Designing a minibinder against LptA

The target is the lipopolysaccharide export system protein LptA from Ectothiorhodospira.

Target sequence: MHPVHDLGLRPWALLLLPLLLWASGATAQQDTELPVHVEADRAHLDDRRGISIYRGNVTITQGDTVIRGDVVTVHSPERELERMEAEGEPARLDTLDKDGRPVHAEAQRMTFLPPSQEVILSGNARILQSEDEFRGDRIVYDLEKAVLEASTGETGRVEAIFTPGERPAETE

Starting binder sequence: SEEELERELREVLEEAAREGGLTVPVERDDGSVVVIIPYGFSARNPSAFPSYFSPFLSSLSPEEKRRFLEALRRAIERARRRR

The predicted pose of the binder on its target:
Amino acid sequence: MHPVHDLGLRPWALLLLPLLLWASGATAQQDTELPVHVEADRAHLDDRRGISIYRGNVTITQGDTVIRGDVVTVHSPERELERMEAEGEPARLDTLDKDGRPVHAEAQRMTFLPPSQEVILSGNARILQSEDEFRGDRIVYDLEKAVLEASTGETGRVEAIFTPGERPAETE
Amino acid sequence: SEEELERELREVLEEAAREGGLTVPVERDDGSVVVIIPYGFSARNPSAFPSYFSPFLSSLSPEEKRRFLEALRRAIERARRRR
């Protein structure tokens, strides 16, 4: 019965772009060239300045990167995706690092910088990578190098800086 | 017909991909908004862009498709005016 549905579409046609692209993004990398799909309750678009503001149950997808928040601002000056800023309770990001490992991040505010593959988290920041969890007031994560730099404010939370594949406790 | 509408959408999506980086909103019937932004991949291979969004396009009602088509044309016209 289900094979009949596949007969109407060639199997390789189903693999033309969407499935192949997300699978390729899982291994190699360059999501910044993929289309961006945004879903929200409301949107304000300023095409002249290249600024878009999305409000209400926002989900933004580009390749393997998914951002969820209450308010998301996308900066694309000259039609080049430069930066995405998300706010929420918490805002969430799910993506893959350069080695194809899943990365989950939460914070009150986050900034994703697709050109440099950096994520900046502020406000009860939290990153989960494999079974490792890192917390701080502010975390900067480089997805390409898999390097994390964390700092704390005056809250007394632990500050950590890690290198890929290792669990070093940096001095701080 | 809906077939003709979908064919026209694909043609205009290909045209929009050549402009690159256009922000094109689609208001769904339930009031929510979906926005599609073709970036560099689309500019290098504009004929593939409509197929990339084929499942999304198939989910649109005929009225949503007409709104999307109109939004696409406006975005293209605005982009060309700025050149």

Every structure and outcome here is a computed prediction, and none has been tested in the laboratory.

Q: Round 1 makes the substitution P25R in the binder's first strand. How does it compare with the start?

A: It ranks higher and becomes the incumbent. The starting design has no reliable placement on the target, and R25 makes no consistent contact, so contacts do not explain the gain. Removing proline, which lacks a backbone NH, may help the strand form.

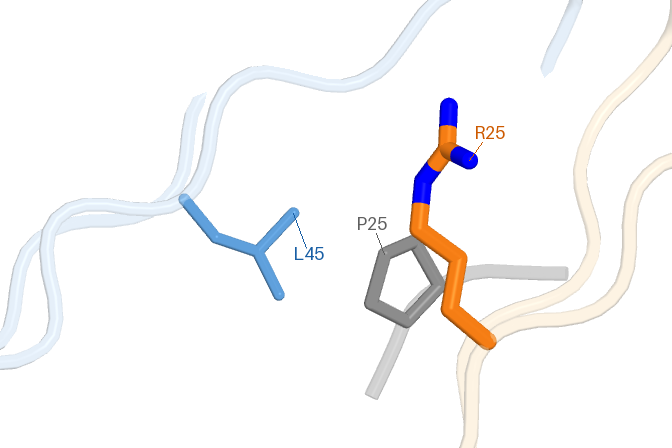
P25R beside target L45, with the old side chain gray, the new one orange and target residues blue. Each close-up shows one of several predicted models, with close polar atoms joined by dashes; some don't hold up in repeat predictions, and the text doesn't count them.

Q: What happens with V34I and V35I in the binder's second strand, plus F56K in its second helix?

A: The variant ranks far lower and is discarded. Both valines were brushing the target strand around H37, while binder F56 had no regular partner. Now the binder cannot be placed with confidence, and no single substitution can be blamed.

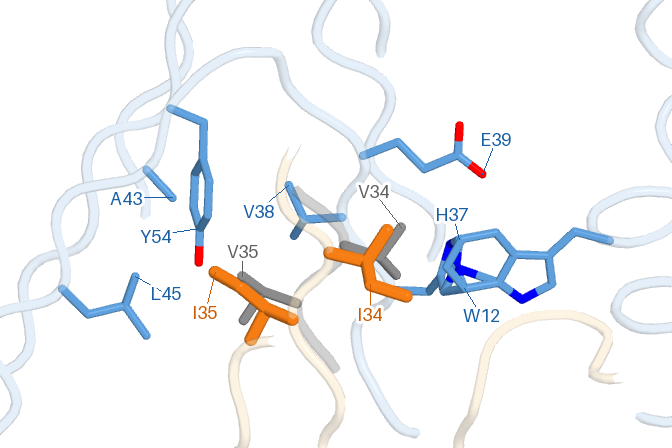
V34I and V35I on the earlier pose, near target H37, V38 and Y54.

Q: How does Y52F, in the second helix, fare?

A: It ranks far lower, so tyrosine stays. Binder Y52 was resting against target P35 and hydrogen bonding to its backbone. Phenylalanine lacks only the hydroxyl, yet no dependable pose remains, suggesting that this group helps anchor the helix.

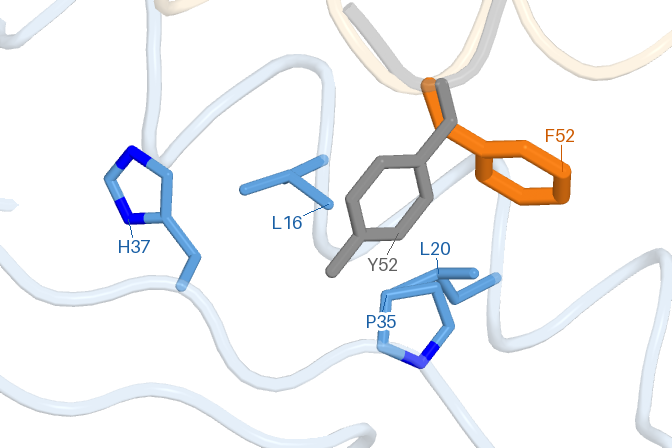
Y52F on the earlier pose, near target P35 and H37.

Q: What does P38F do in the second strand?

A: It ranks far higher and is kept. Proline only grazed target E33 and P35, whereas phenylalanine packs against P35, and aromatic faces generally suit proline rings. The pose shifts too: binder F49 replaces F41 against target P35, binder R28 forms a salt bridge with target E39, and binder Y52 moves its hydrogen bond to the backbone of target G63. Better packing and a more regular strand may both contribute.

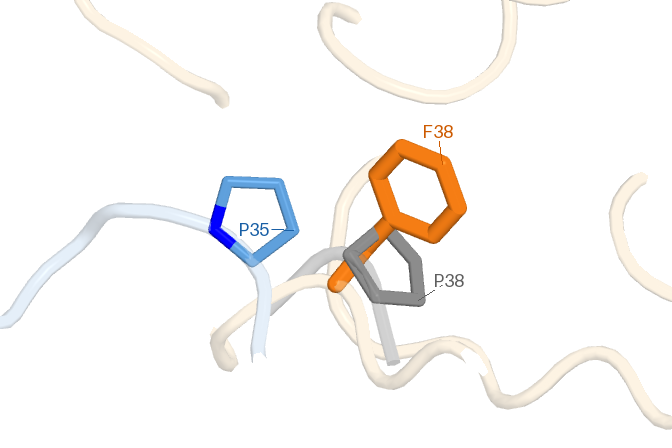
P38F beside target P35.

Q: Does Y39F, in the loop after that strand, change the ranking?

A: It ranks about the same, and the incumbent stays. Tyrosine lay against target T32, E80 and L81; phenylalanine keeps the last two and adds L34, P35 and V36. This hydroxyl appears dispensable.

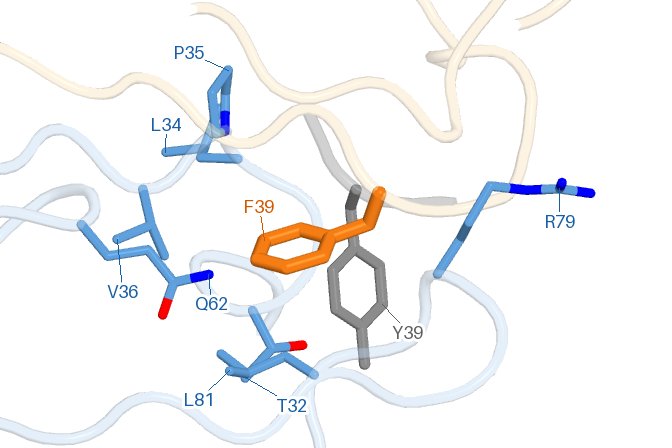
Y39F among target T32, L34, P35, V36 and L81.

Q: What about F53L in the second helix?

A: The ranking holds level, and the substitution is set aside. Either side chain covers target P35, so a ring seems unnecessary here. Binder R44 gains a backbone hydrogen bond to target E33, while binder R28 loses its salt bridge.

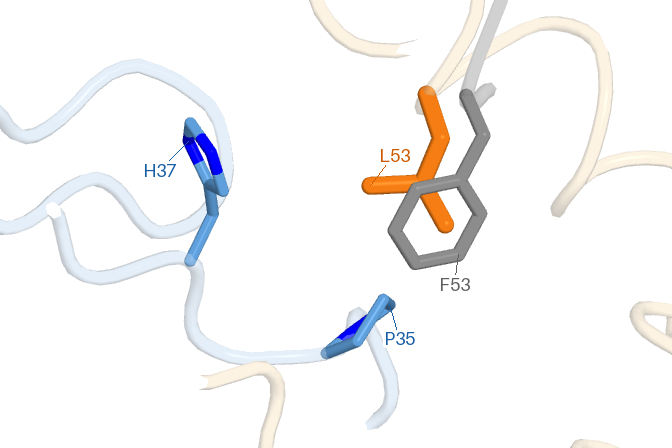
F53L beside target P35 and H37.

Q: Round 7 combines I37H in the second strand, Y39F, F53L and I76V in the third helix. What results?

A: The combination ranks higher, and all four carry forward. Binder H37 keeps isoleucine's backbone pairing with target V36, packs against that residue and adds a hydrogen bond to target Y54. Binder F39 now meets target V36, S76 and L81, binder L53 stays on target P35, and binder position 76 remains without a steady partner. Binder R44 and Y52 gain hydrogen bonds to target E33 and P35, respectively. Since Y39F and F53L were each neutral alone, histidine's polar ring is a plausible contributor, though it is not tested separately.

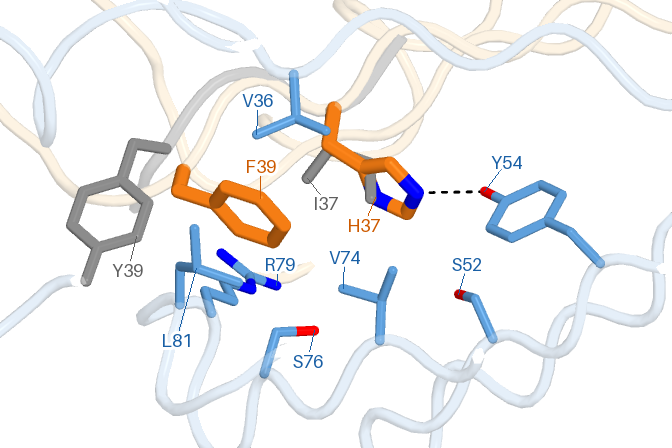
I37H and Y39F with target V36, Y54, S76 and L81.

Q: How does A48S, in the second helix, compare?

A: It ranks about level and is not adopted. Neither alanine nor serine holds a target contact, which may explain the indifference, although binder V35 picks up packing with target L45.

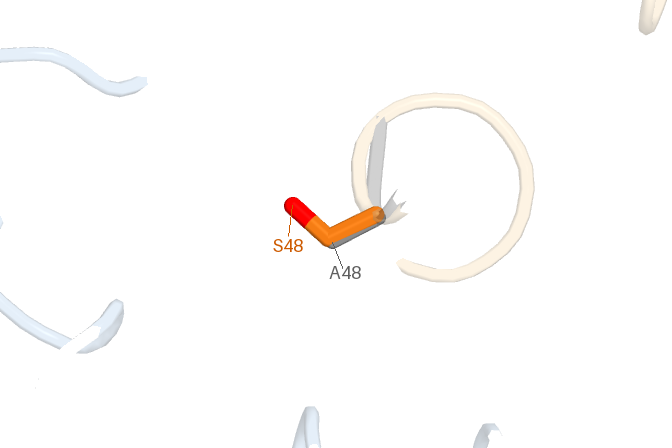
A48S, with the old binder laid onto the new pose and no target residue close enough to draw.

Q: What follows from F39Q in the loop?

A: The design ranks far lower, and phenylalanine is retained. Its ring was lodged against target V36, S76 and L81; with glutamine, the binder's placement becomes uncertain. As tyrosine also works here, this partly hydrophobic patch seems to prefer an aromatic ring to a flexible amide.

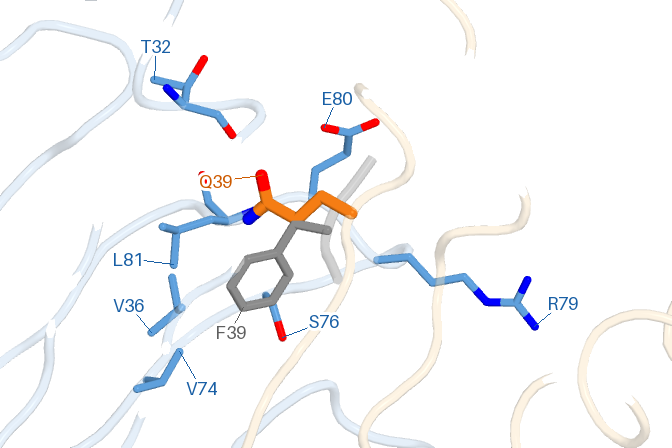
F39Q on the earlier pose, near target V36, S76 and L81.

Q: Where does P46A, in the second helix, leave the design?

A: Its rank is essentially unchanged, so proline stays. Neither residue engages the target consistently. Binder V35 and F39 gain packing with target L45 and E80, respectively, while binder R44 loses its packing and backbone hydrogen bond with target E33.

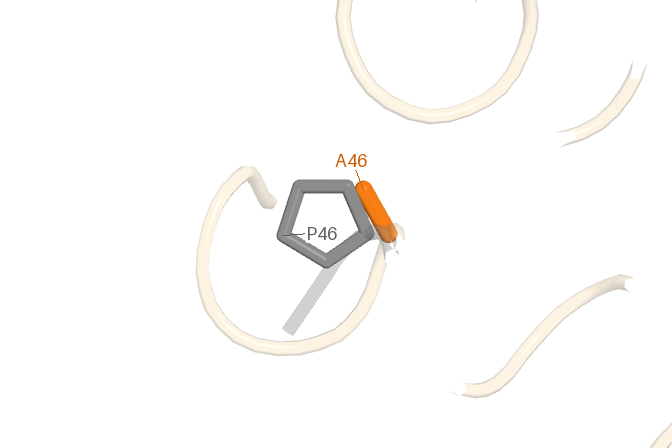
P46A, with no target residue near enough to show.

Q: Round 11 joins H37Y with A43L and R44H in the loop and R82M in the third helix. How does it do?

A: It ranks far lower and is dropped. Binder Y37 keeps histidine's contacts and adds target V38 and V74, and binder M82 still lies against target R79 without arginine's like charge. However, binder L43 loses a light touch on target E33, and binder H44 trades arginine's salt bridge, backbone hydrogen bond and packing there for contact with target Q29. Binder G40 and Y52 also lose hydrogen bonds to the backbones of target R79 and P35. These losses may outweigh the added packing, but the responsible substitution is unknown.

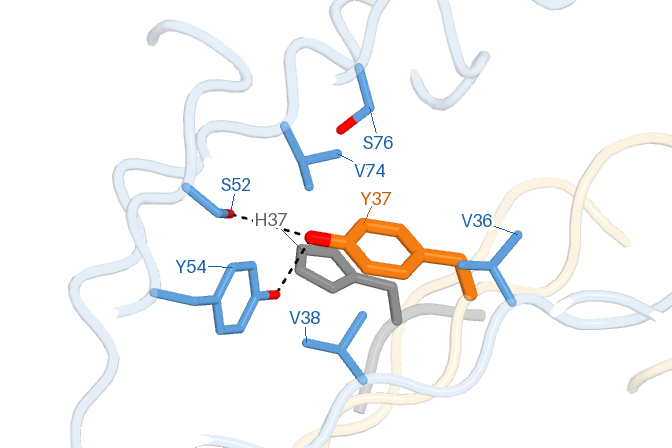
H37Y among target V36, V38, Y54 and V74.

Q: What is the effect of R28I and H37N in the strands, with F49G and Y52R in the second helix?

A: This set ranks far lower, leaving the incumbent in place. Binder R28 only skimmed target E39, but binder H37 engaged target V36 and Y54, and both helix rings covered target L34 and P35. No trustworthy pose survives. Losing those rings is a reasonable suspect, though the effects cannot be separated.

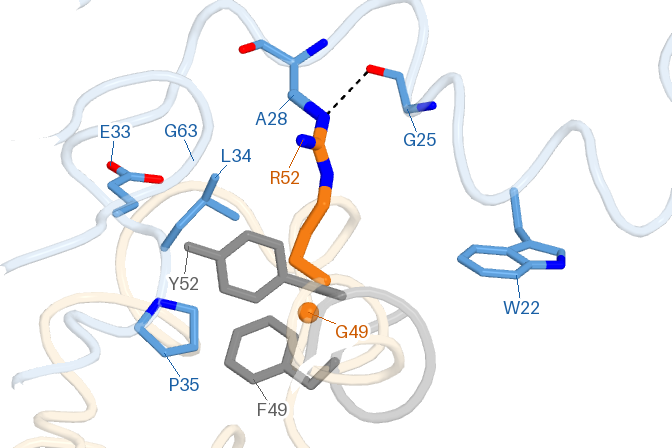
F49G and Y52R near target L34, P35 and G63.

Q: How do A17G in the first helix, I36V in the second strand and F41P in the loop fare together?

A: They rank higher and form the new incumbent. Binder position 17 has no lasting contact either way. Binder V36 lightly touches target P35, V36 and H37, where isoleucine packed against H37, and binder P41 just reaches target E80, where phenylalanine had no steady partner. Binder Y52 and L53 now pack against target H37, and binder F39 against target E80. A smaller valine may make room for the helix, or proline may stiffen the loop; neither idea is tested alone.

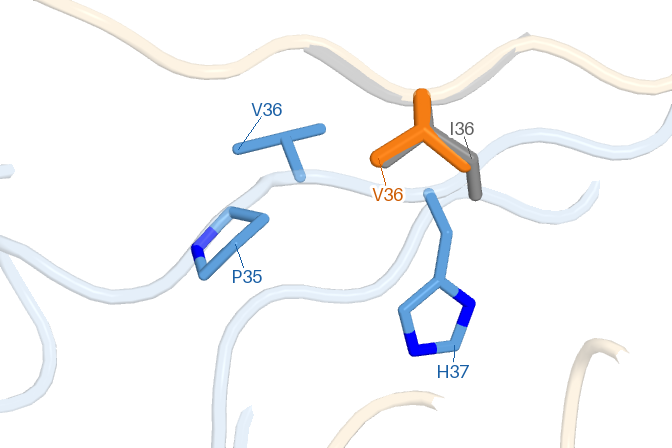
I36V beside target P35, V36 and H37.

Q: What comes of S32L and V34L in the second strand, with Y52R and F56Y in the second helix?

A: The result ranks far lower and is rejected. Binder L32, like serine, only grazes the target near A40, while binder L34 goes from glancing contacts to packing against target H37. Binder Y56 keeps target H37 but exchanges V38 and E39 for T61. Binder R52 retains only target L34, losing tyrosine's other packing and its hydrogen bonds to target P35 and G63. That echoes the sensitivity seen with Y52F, although the other substitutions may matter too.

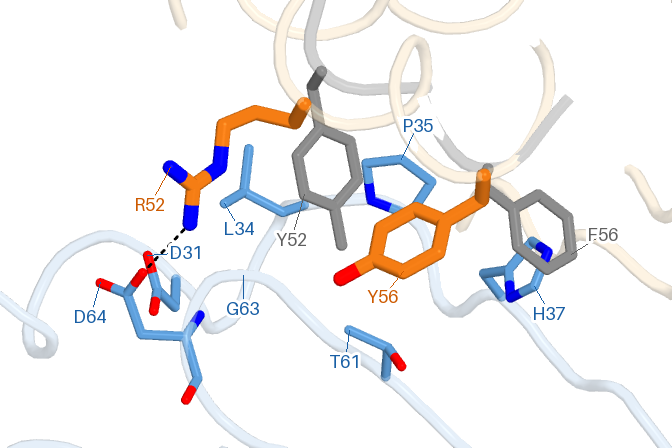
Y52R and F56Y with target L34, P35, H37, T61 and G63.

Q: What does G40Y do in the loop?

A: It ranks on a par with the incumbent and is not kept. The backbone hydrogen bond with target R79 persists, and the ring adds packing there without evident benefit. The main chain seems to do the work.

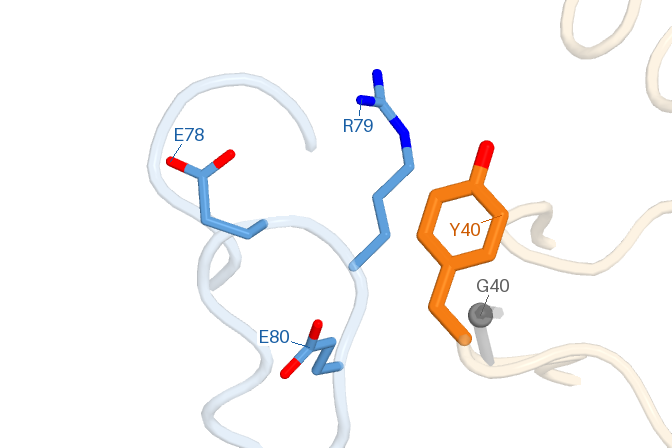
G40Y beside target E78, R79 and E80.

Q: How do the neighboring substitutions H37R, F38Y and F39Y, where strand meets loop, perform?

A: Together they rank far lower, and none is retained. The original residues contacted target P35, V36, Y54 and the patch around L81; the variant has no well-defined placement. Tyrosine was tolerated at binder position 39 earlier, so suspicion falls more on H37R, F38Y or the combination.

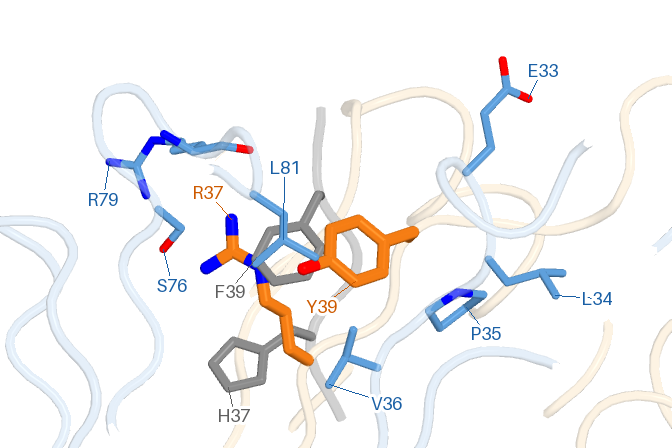
H37R and F39Y on the earlier pose, near target P35, V36 and L81.

Q: How does R25V, in the first strand, compare?

A: It ranks about equal, so arginine stays. Valine keeps the packing against target L45 but loses a hydrogen bond to the backbone of target A43. This fits the idea that round 1 gained more from removing proline than from adding arginine.

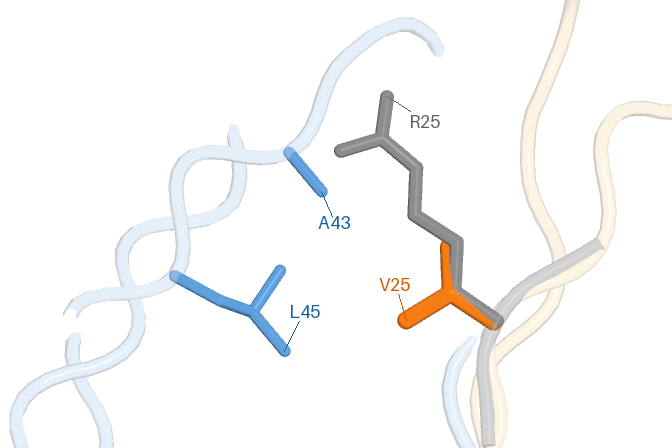
R25V beside target A43 and L45.

The best design overall is the incumbent from round 13. It carries A17G, P25R, I36V, I37H, P38F, Y39F, F41P, F53L and I76V, ranks far higher than the start and has a confidently predicted interface.

Final binder sequence: SEEELERELREVLEEAGREGGLTVRVERDDGSVVVVHFFGPSARNPSAFPSYLSPFLSSLSPEEKRRFLEALRRAVERARRRR

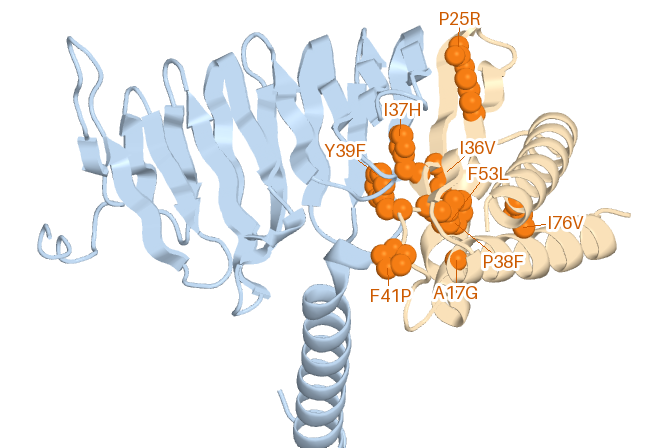
The final complex, with the target pale blue, the binder pale orange and side chains that differ from the start as orange spheres.

The predictions favor a binder strand whose positions 33, 35 and 37 pair backbone to backbone with target A40, V38 and V36, with histidine at 37 also reaching target Y54. They favor nonpolar cover over target P35, supplied by binder F38, F49, Y52 and either leucine or phenylalanine at 53. Binder position 52 appears to need tyrosine's hydroxyl, and position 39 an aromatic ring facing target L81. Around this core, binder R44 pairs with target E33, binder F56 lies along target H37 to E39, and the backbone at binder position 40 bonds to target R79.

The predictions disfavor proline at binder strand positions 25 and 38, glutamine at 39 and replacement of Y52. Sets of substitutions that remove binder H37, R44, F49 or F56 also rank far lower, so these residues are best kept, although their individual importance remains untested.